# Shaping a minibinder for a winged helix-turn-helix protein

The target is a winged helix-turn-helix DNA-binding protein from Anaerotignum lactatifermentans, or possibly one domain of it.

Target sequence: MIAVKENRQSLEQKIVELVSEYQALKIEQVEKYFGLPSETMAKAFRKLVKKGRISLDQEAGIIRAAKDIREDMKLIRSFWLVLDFLDDCDYHGAAHFPLMLEMYRSGSVYSVFYCMEGDELVICRSIQPLQQSICFQPIVLLEDQAQIEKMSELNAVFCTVEEHGEVAYFTYES

Starting 72-residue minibinder: MKEKISKKELIEVIRQGNRNLKDYALTQNPEAKEVYLKLEKEYKAQGGSDDEATAFAFSGVVHHFDEKELGV

Computed backbone of the complex, before any changes:
């Protein structure tokens, strides 16, 4: 878990921690996360690459924790939700299947799942037993909003994200 | 029927869901209550705030049942 309001770390330490948590993120996402001038971010990235603490792939637009890391594009897409809720966010982090990530925000837990096209039944079967046991409200990130109709039996909030991070949220009532 | 909602509406849905989870854990599910109270106490003992302790306890409840249901 990453503490958003940690004040004892340098910018370089914060970048390494963030990239290590998610293993890979878009350069654009890390820049938006810190909200600092582009030159400040570029300087920090350059220092970290020189120290061998991160790997930059400018062609793909991706920062990796190490050169041999294979990025998880589902987790990268999900990170746009962290950015959308970053105001008032206390903690966030990558999670283990069936969860994709979690955010702790103003005393609430945001549990995010990811549903690829074609996986609707699998994801529903992963969430429904949890809901029967503990009665929680999942957030399901979709690849296409048409998937919502295939998941109509699930009591969830659904969302989509565009290429540059625009997020839309939906509910479904039968 | 699919309905688009605002970020503000989503935040309230999640807040209500967390309240529902707390009420359920404390009143309806003894195993969830035990996990919640244990984790809340442990986090507060480490100097965590009330809001942080609530969030960590809820996350711990979710993970507890996730591990149990999936057999991981």
């Amino acid at each position: 878990m990453i503490a958003v309001k940690e004040n004892r770390q340098s910018l370089e330490q914060k970048i390494v921690e963030l990239v290590s948590e998610y293993q890979a993120l878009k350069i654009e996402q890390v820049e938006k996360y810190f909200g600092l001038p582009s030159e400040t971010m570029a300087k920090a990235f350059r220092k970290l690459v020189k120290k061998g603490r991160i790997s930059l792939d400018q062609e793909a637009g991706i920062i990796r924790a190490a050169k041999d890391i294979r990025e998880d594009m589902k987790l990268i897409r999900s990170f746009w939700l962290v950015l959308d809720f970053l105001d008032d966010c206390d903690y966030h982090g990558a999670a283990h299947f069936p969860l994709m990530l979690e955010m702790y925000r103003s005393g609430s837990v945001y549990s995010v799942f990811y549903c690829m096209e074609g996986d609707e039944l699998v994801i529903c079967r992963s969430i429904q037993p949890l809901q029967q046991s503990i009665c929680f409200q999942p957030i399901v990130l979709l690849e296409d909003q048409a998937q919502i109709e295939k998941m109509s039996e699930l009591n969830a909030v659904f969302c989509t994200v565009e290429e540059h991070g625009e997020v839309a949220y939906f509910t479904y009532e039968s | 029927m699919k309905e688009k909602i605002s970020k503000k509406e989503l935040i309230e849905v999640i807040r209500q869901g967390n309240r529902n989870l707390k009420d359920y854990a404390l009143t309806q599910n003894p195993e969830a209550k035990e996990v919640y109270l244990k984790l809340e106490k442990e986090y507060k003992a480490q100097g965590g705030s009330d809001d942080e302790a609530t969030a960590f306890a809820f996350s711990g409840v979710v993970h507890h049942f996730d591990e149990k249901e999936l057999g991981v």

The target's site includes an exposed strand from Y169 to E173, nonpolar patches around F85, P98 and I134, and polar residues such as D88, E102 and R105. The binder meets it with a short N-terminal strand and its first and third helices. Every verdict on binding here comes from scoring the interface of a predicted structure, so neither structures nor outcomes are measured.

Each variant is built on, and compared with, the best design so far.

## I5→T

Problem: Binder I5, in the loop after the strand, rests against target Y169, F170 and T171. What happens with threonine here?

Solution: The variant is predicted to bind more weakly and is dropped. Threonine keeps those neighbours and a backbone hydrogen bond to Y169, but probably buries less nonpolar surface. Binder K2 also loses its hydrogen bond to target Q145.

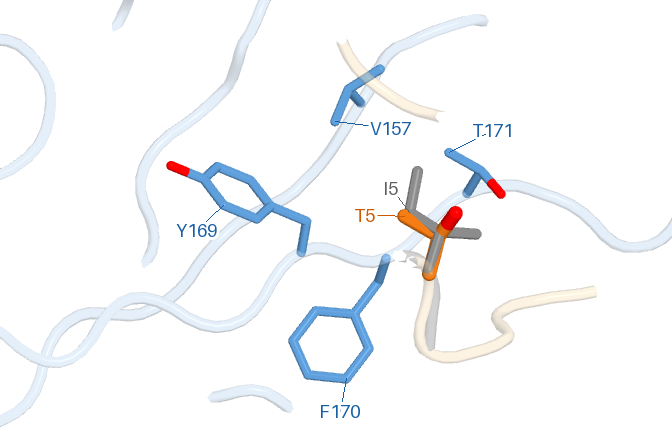
I5→T, with the old side chain gray, the new one orange, and target residues including Y169, F170 and T171 blue. Throughout, dashed lines are the polar contacts of just the one model drawn; the text follows the consensus of the predictions, so the two can differ.

## I11→R

Problem: In the binder's first helix, I11 touches target F85. How does arginine compare?

Solution: Predicted binding weakens, so isoleucine stays. Arginine forms a salt bridge with target D88, but leaves F85 and approaches the positive R105. Lost packing and repulsion likely outweigh the new charge pair.

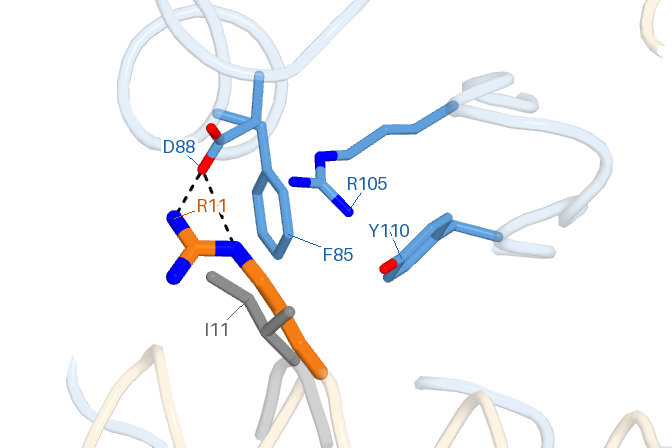
I11→R beside target F85, D88, R105 and Y110.

## V62→M

Problem: V62, in the binder's third helix, contacts target I134. What does a longer methionine do?

Solution: It is predicted to bind about as tightly, and valine remains. Methionine additionally reaches target L99, S111 and F136, though the cost of ordering a flexible chain may offset that.

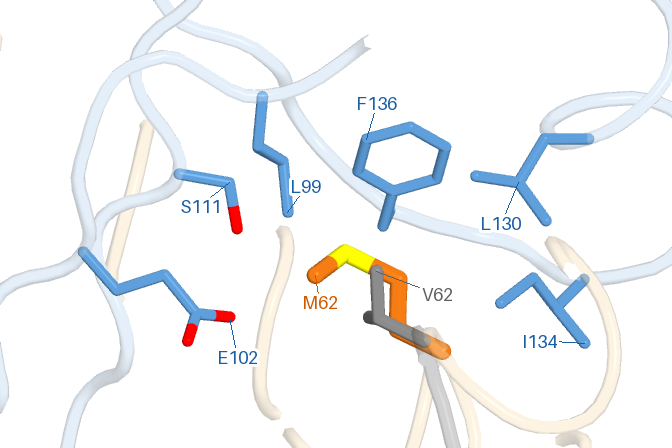
V62→M among target L99, S111, I134 and F136.

## D66→I

Problem: Further along that helix, binder D66 lies against target P98 and L130. What follows from making it isoleucine?

Solution: This variant is predicted to bind far more tightly and becomes the best design so far. Isoleucine keeps both neighbours and adds target L99, while binder E69 reaches L130. The likely reason is that a nonpolar patch now covers hydrocarbon instead of a charge, which is costly to strip of water.

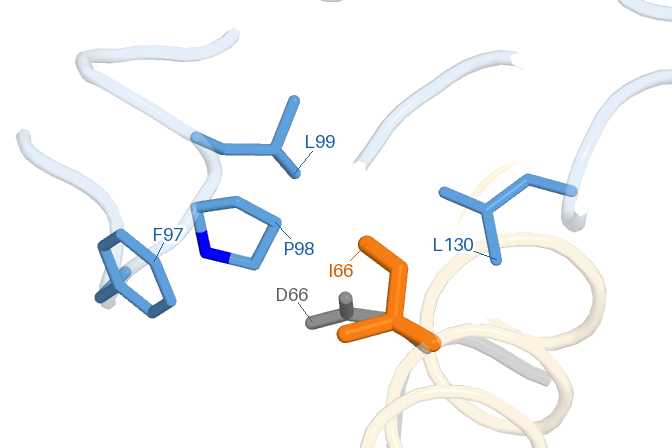
D66→I with target F97, P98, L99 and L130.

## R15→P

Problem: Binder R15, in the first helix, only grazes target S108. How does proline fare?

Solution: The design is predicted to bind far more weakly, and the change is discarded. Proline contacts target S108 and Y110, but lacks the amide hydrogen a helix needs. Distortion could explain why binder V13 loses target Q137 and V157, and binder I5 loses target F170.

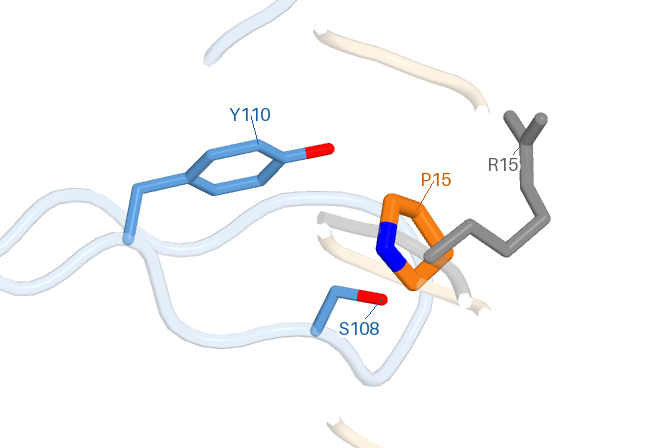
R15→P near target S108 and Y110.

## K7→M and F65→W

Problem: Binder K7, in the first helix, touches target D84 and F85, hydrogen-bonds to the D84 backbone and sits near the like-charged R105. Binder F65, in the third, meets target S133 and I134. What if they become methionine and tryptophan?

Solution: Predicted binding holds level, and neither change is kept. M7 gives up the hydrogen bond, escapes the repulsion and reaches target Y169, while W65 keeps the same partners. Gains and losses may cancel, but the separate effects are unknown.

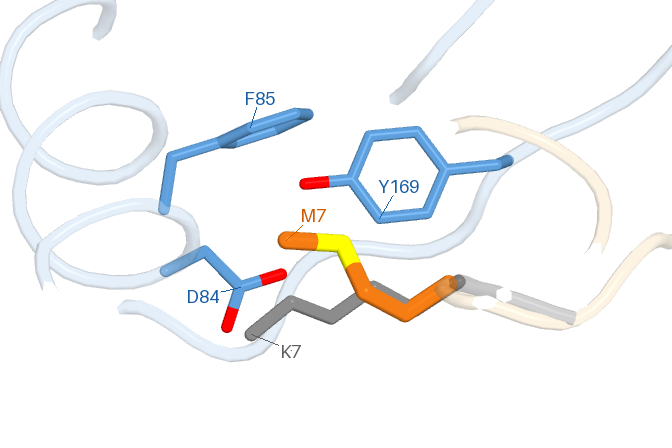
K7→M against target D84, F85 and Y169.

## E3→N and I14→Y

Problem: E3, in the binder's strand, pairs with the backbone of target T171 near the negative E173. Binder I14, in the first helix, contacts target Y110, Q137 and I139. What do asparagine and tyrosine bring?

Solution: The resulting variant is predicted to bind more weakly and is set aside. N3 preserves the pairing. Y14 hydrogen-bonds to the target backbone at Q137, P138 and I139, yet binder V13 loses target Q137 and V157. The bulky ring may displace the helix, although neither change can be blamed alone.

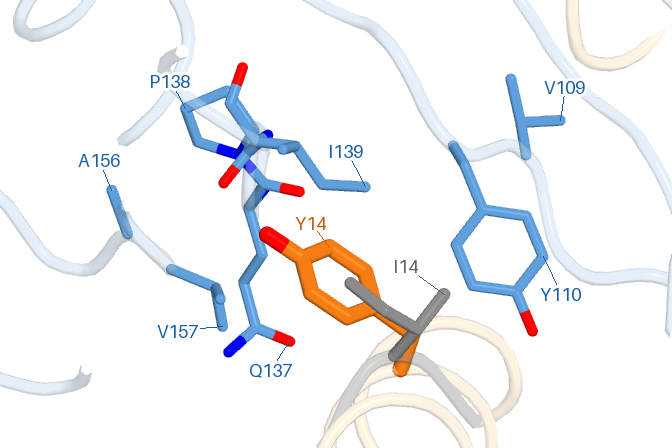
I14→Y amid target Y110, Q137, P138, I139 and V157.

## Y24→F

Problem: Binder Y24, late in the first helix, leans on target I134 and C135. Does removing its hydroxyl matter?

Solution: The prediction hardly moves, so tyrosine stays. Phenylalanine holds both contacts and adds target S133, suggesting that the ring does the work.

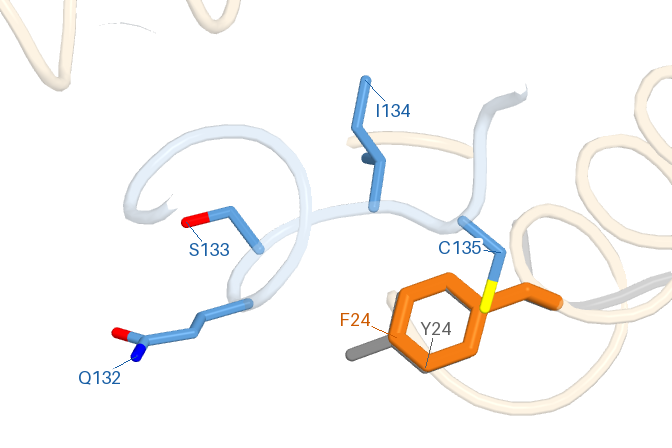
Y24→F alongside target S133, I134 and C135.

## R15→E

Problem: Binder R15 still has just its glancing contact with target S108. What does reversing the charge with glutamate do?

Solution: Modelled binding is about the same, and the change is not adopted. Glutamate gains a salt bridge to target R105 and a hydrogen bond to Y110, while binder L70 loses target P98. The polar bonds may only repay the cost of displacing water.

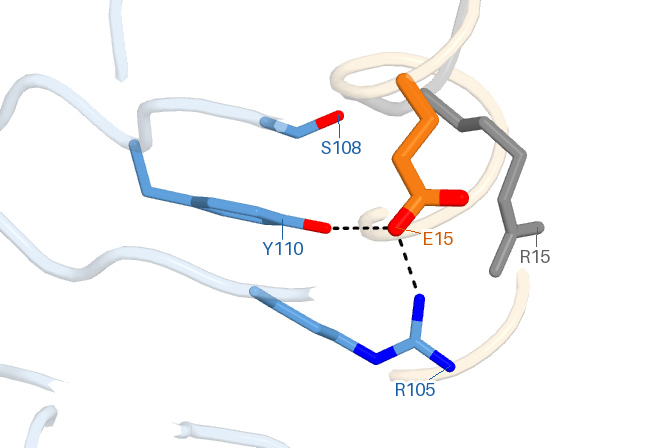
R15→E facing target R105, S108 and Y110.

## L21→M

Problem: In the first helix, binder L21 sits against target I134 and C135. How does unbranched methionine compare?

Solution: With methionine, the design is predicted to bind more tightly, and the change is carried forward. M21 retains I134 and binder Y24 gains target S133, but other contacts disappear, including those of binder V13 and I14 with target Q137. The contacts do not readily explain the gain.

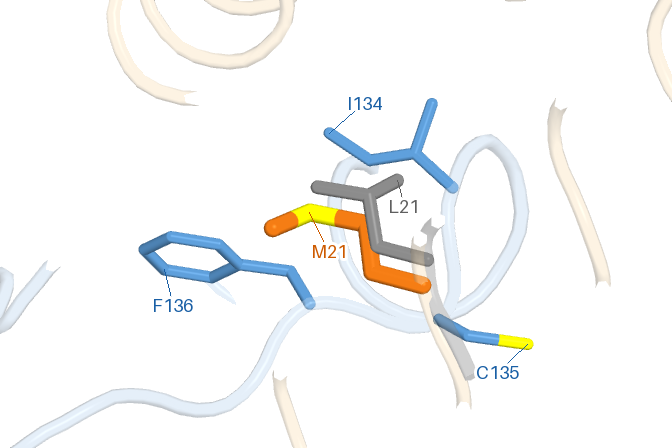
L21→M next to target I134, C135 and F136.

## R15→D and G48→Y

Problem: Binder R15 skims target S108, and G48, in a binder loop, has no lasting contact with the target. What happens with aspartate and tyrosine in their places?

Solution: The variant is predicted to bind more tightly, so both changes enter the best design so far. D15 forms a salt bridge with target R105 and hydrogen bonds with S108 and Y110, while Y48 just brushes target Y91. The aspartate network is a plausible cause, but glutamate makes similar bonds without benefit, and neither change is tested alone.

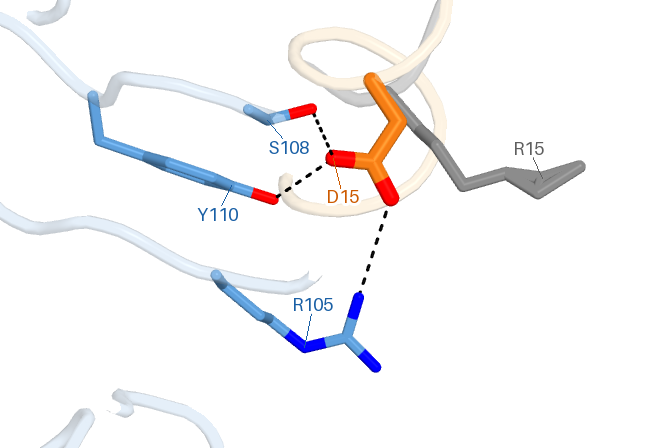
R15→D with target R105, S108 and Y110.

## L10→F

Problem: Binder L10, in the first helix, nestles among target F85, V157 and Y169. What is the effect of an aromatic ring?

Solution: Predicted affinity is essentially unchanged, and leucine is retained. Phenylalanine adds target I139, but leucine may already fill the space adequately.

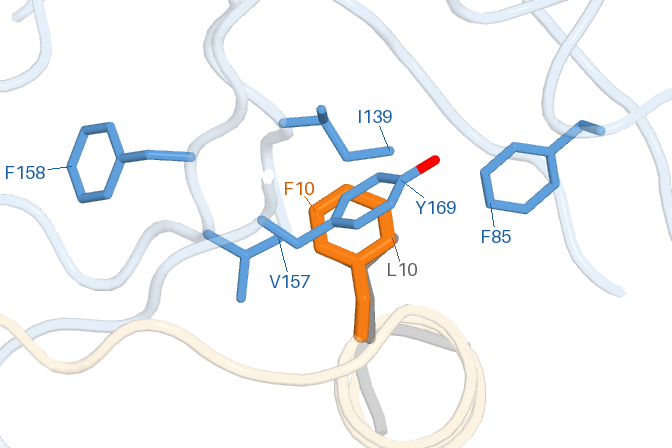
L10→F among target F85, I139, V157 and Y169.

## D15→P

Problem: Binder D15 now bonds with target R105, S108 and Y110. What does proline do in this setting?

Solution: This variant is predicted to bind more weakly, so aspartate stays. The polar bonds vanish, and binder I11 loses target F85. Since proline also hurts when it replaces the loosely engaged arginine, helix strain probably contributes.

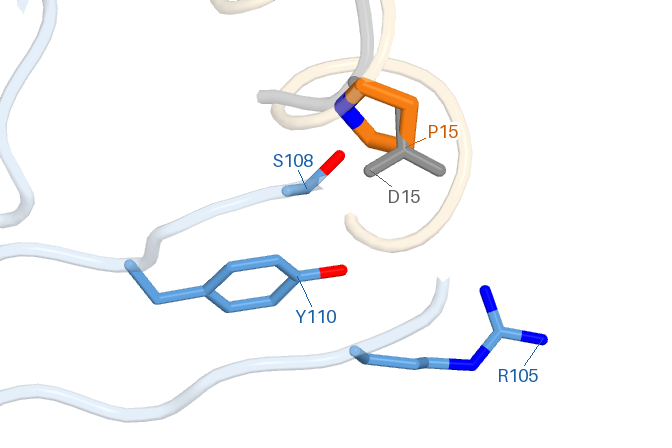
D15→P beside target R105, S108 and Y110.

## E3→V

Problem: Binder E3 joins target T171 through a backbone hydrogen bond. How does valine behave in this strand?

Solution: Expected binding is much as before, and glutamate remains. Valine keeps the bond and touches target E173, so the pairing seems to matter more than the side chain.

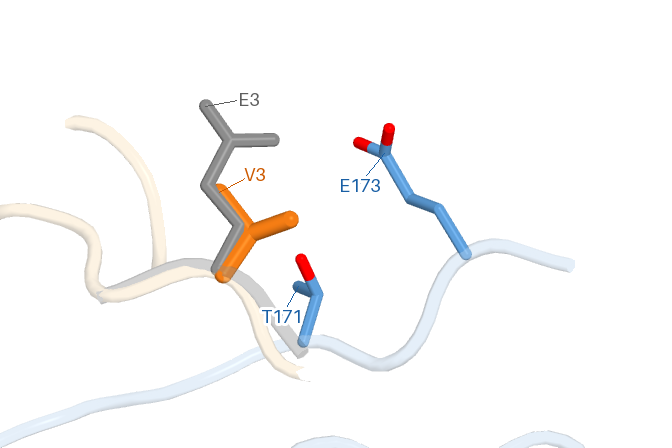
E3→V opposite target T171 and E173.

## V62→T

Problem: In the best design so far, binder V62 contacts target F136. What about threonine, similar in shape but polar?

Solution: The two are predicted to bind about equally, and valine is kept. Threonine still meets F136, although binder E69 loses target L130. As with methionine, the position appears tolerant.

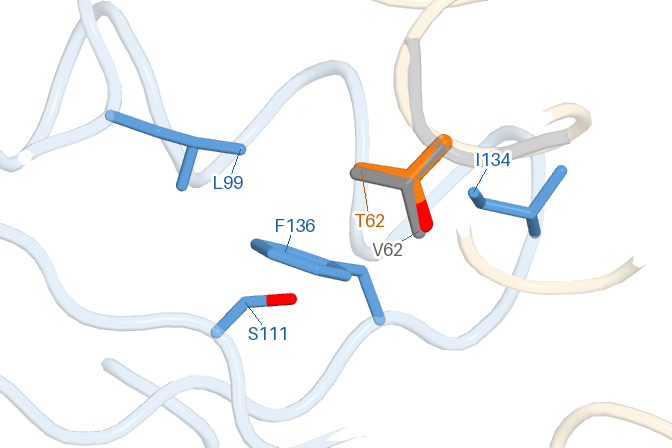
V62→T near target L99, S111, I134 and F136.

## The final design

The best design overall carries R15→D, L21→M, G48→Y and D66→I. Its interface is modelled with confidence, and it is predicted to bind far more tightly than the start.

Final sequence: MKEKISKKELIEVIDQGNRNMKDYALTQNPEAKEVYLKLEKEYKAQGYSDDEATAFAFSGVVHHFIEKELGV

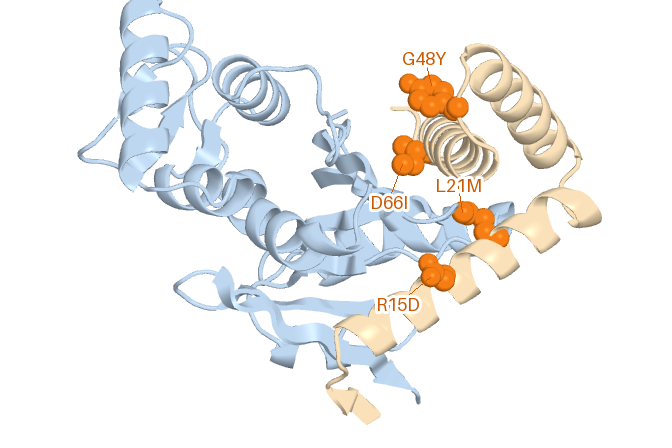
The final complex, with the target pale blue, the binder pale orange, and side chains that differ from the start as orange spheres.

## What this target wants from a binder

Most clearly, the predictions favor a nonpolar side chain such as isoleucine at binder position 66, against target P98, L99 and L130. They also favor methionine at 21 beside target I134, isoleucine at 11 against target F85, and isoleucine at 5, next to the backbone pairing with the target's strand.

Aspartate at binder position 15, facing target R105, is favored in combination with tyrosine at 48. Leucine or phenylalanine serves at 10, either tested ring serves at 24, and positions 3 and 62 allow some variety.

The predictions argue against proline within the first helix, aspartate at 66, arginine at 11, threonine at 5 and, less certainly, tyrosine at 14. On the whole, they reward an intact helix and nonpolar side chains on nonpolar patches more reliably than they reward extra contacts.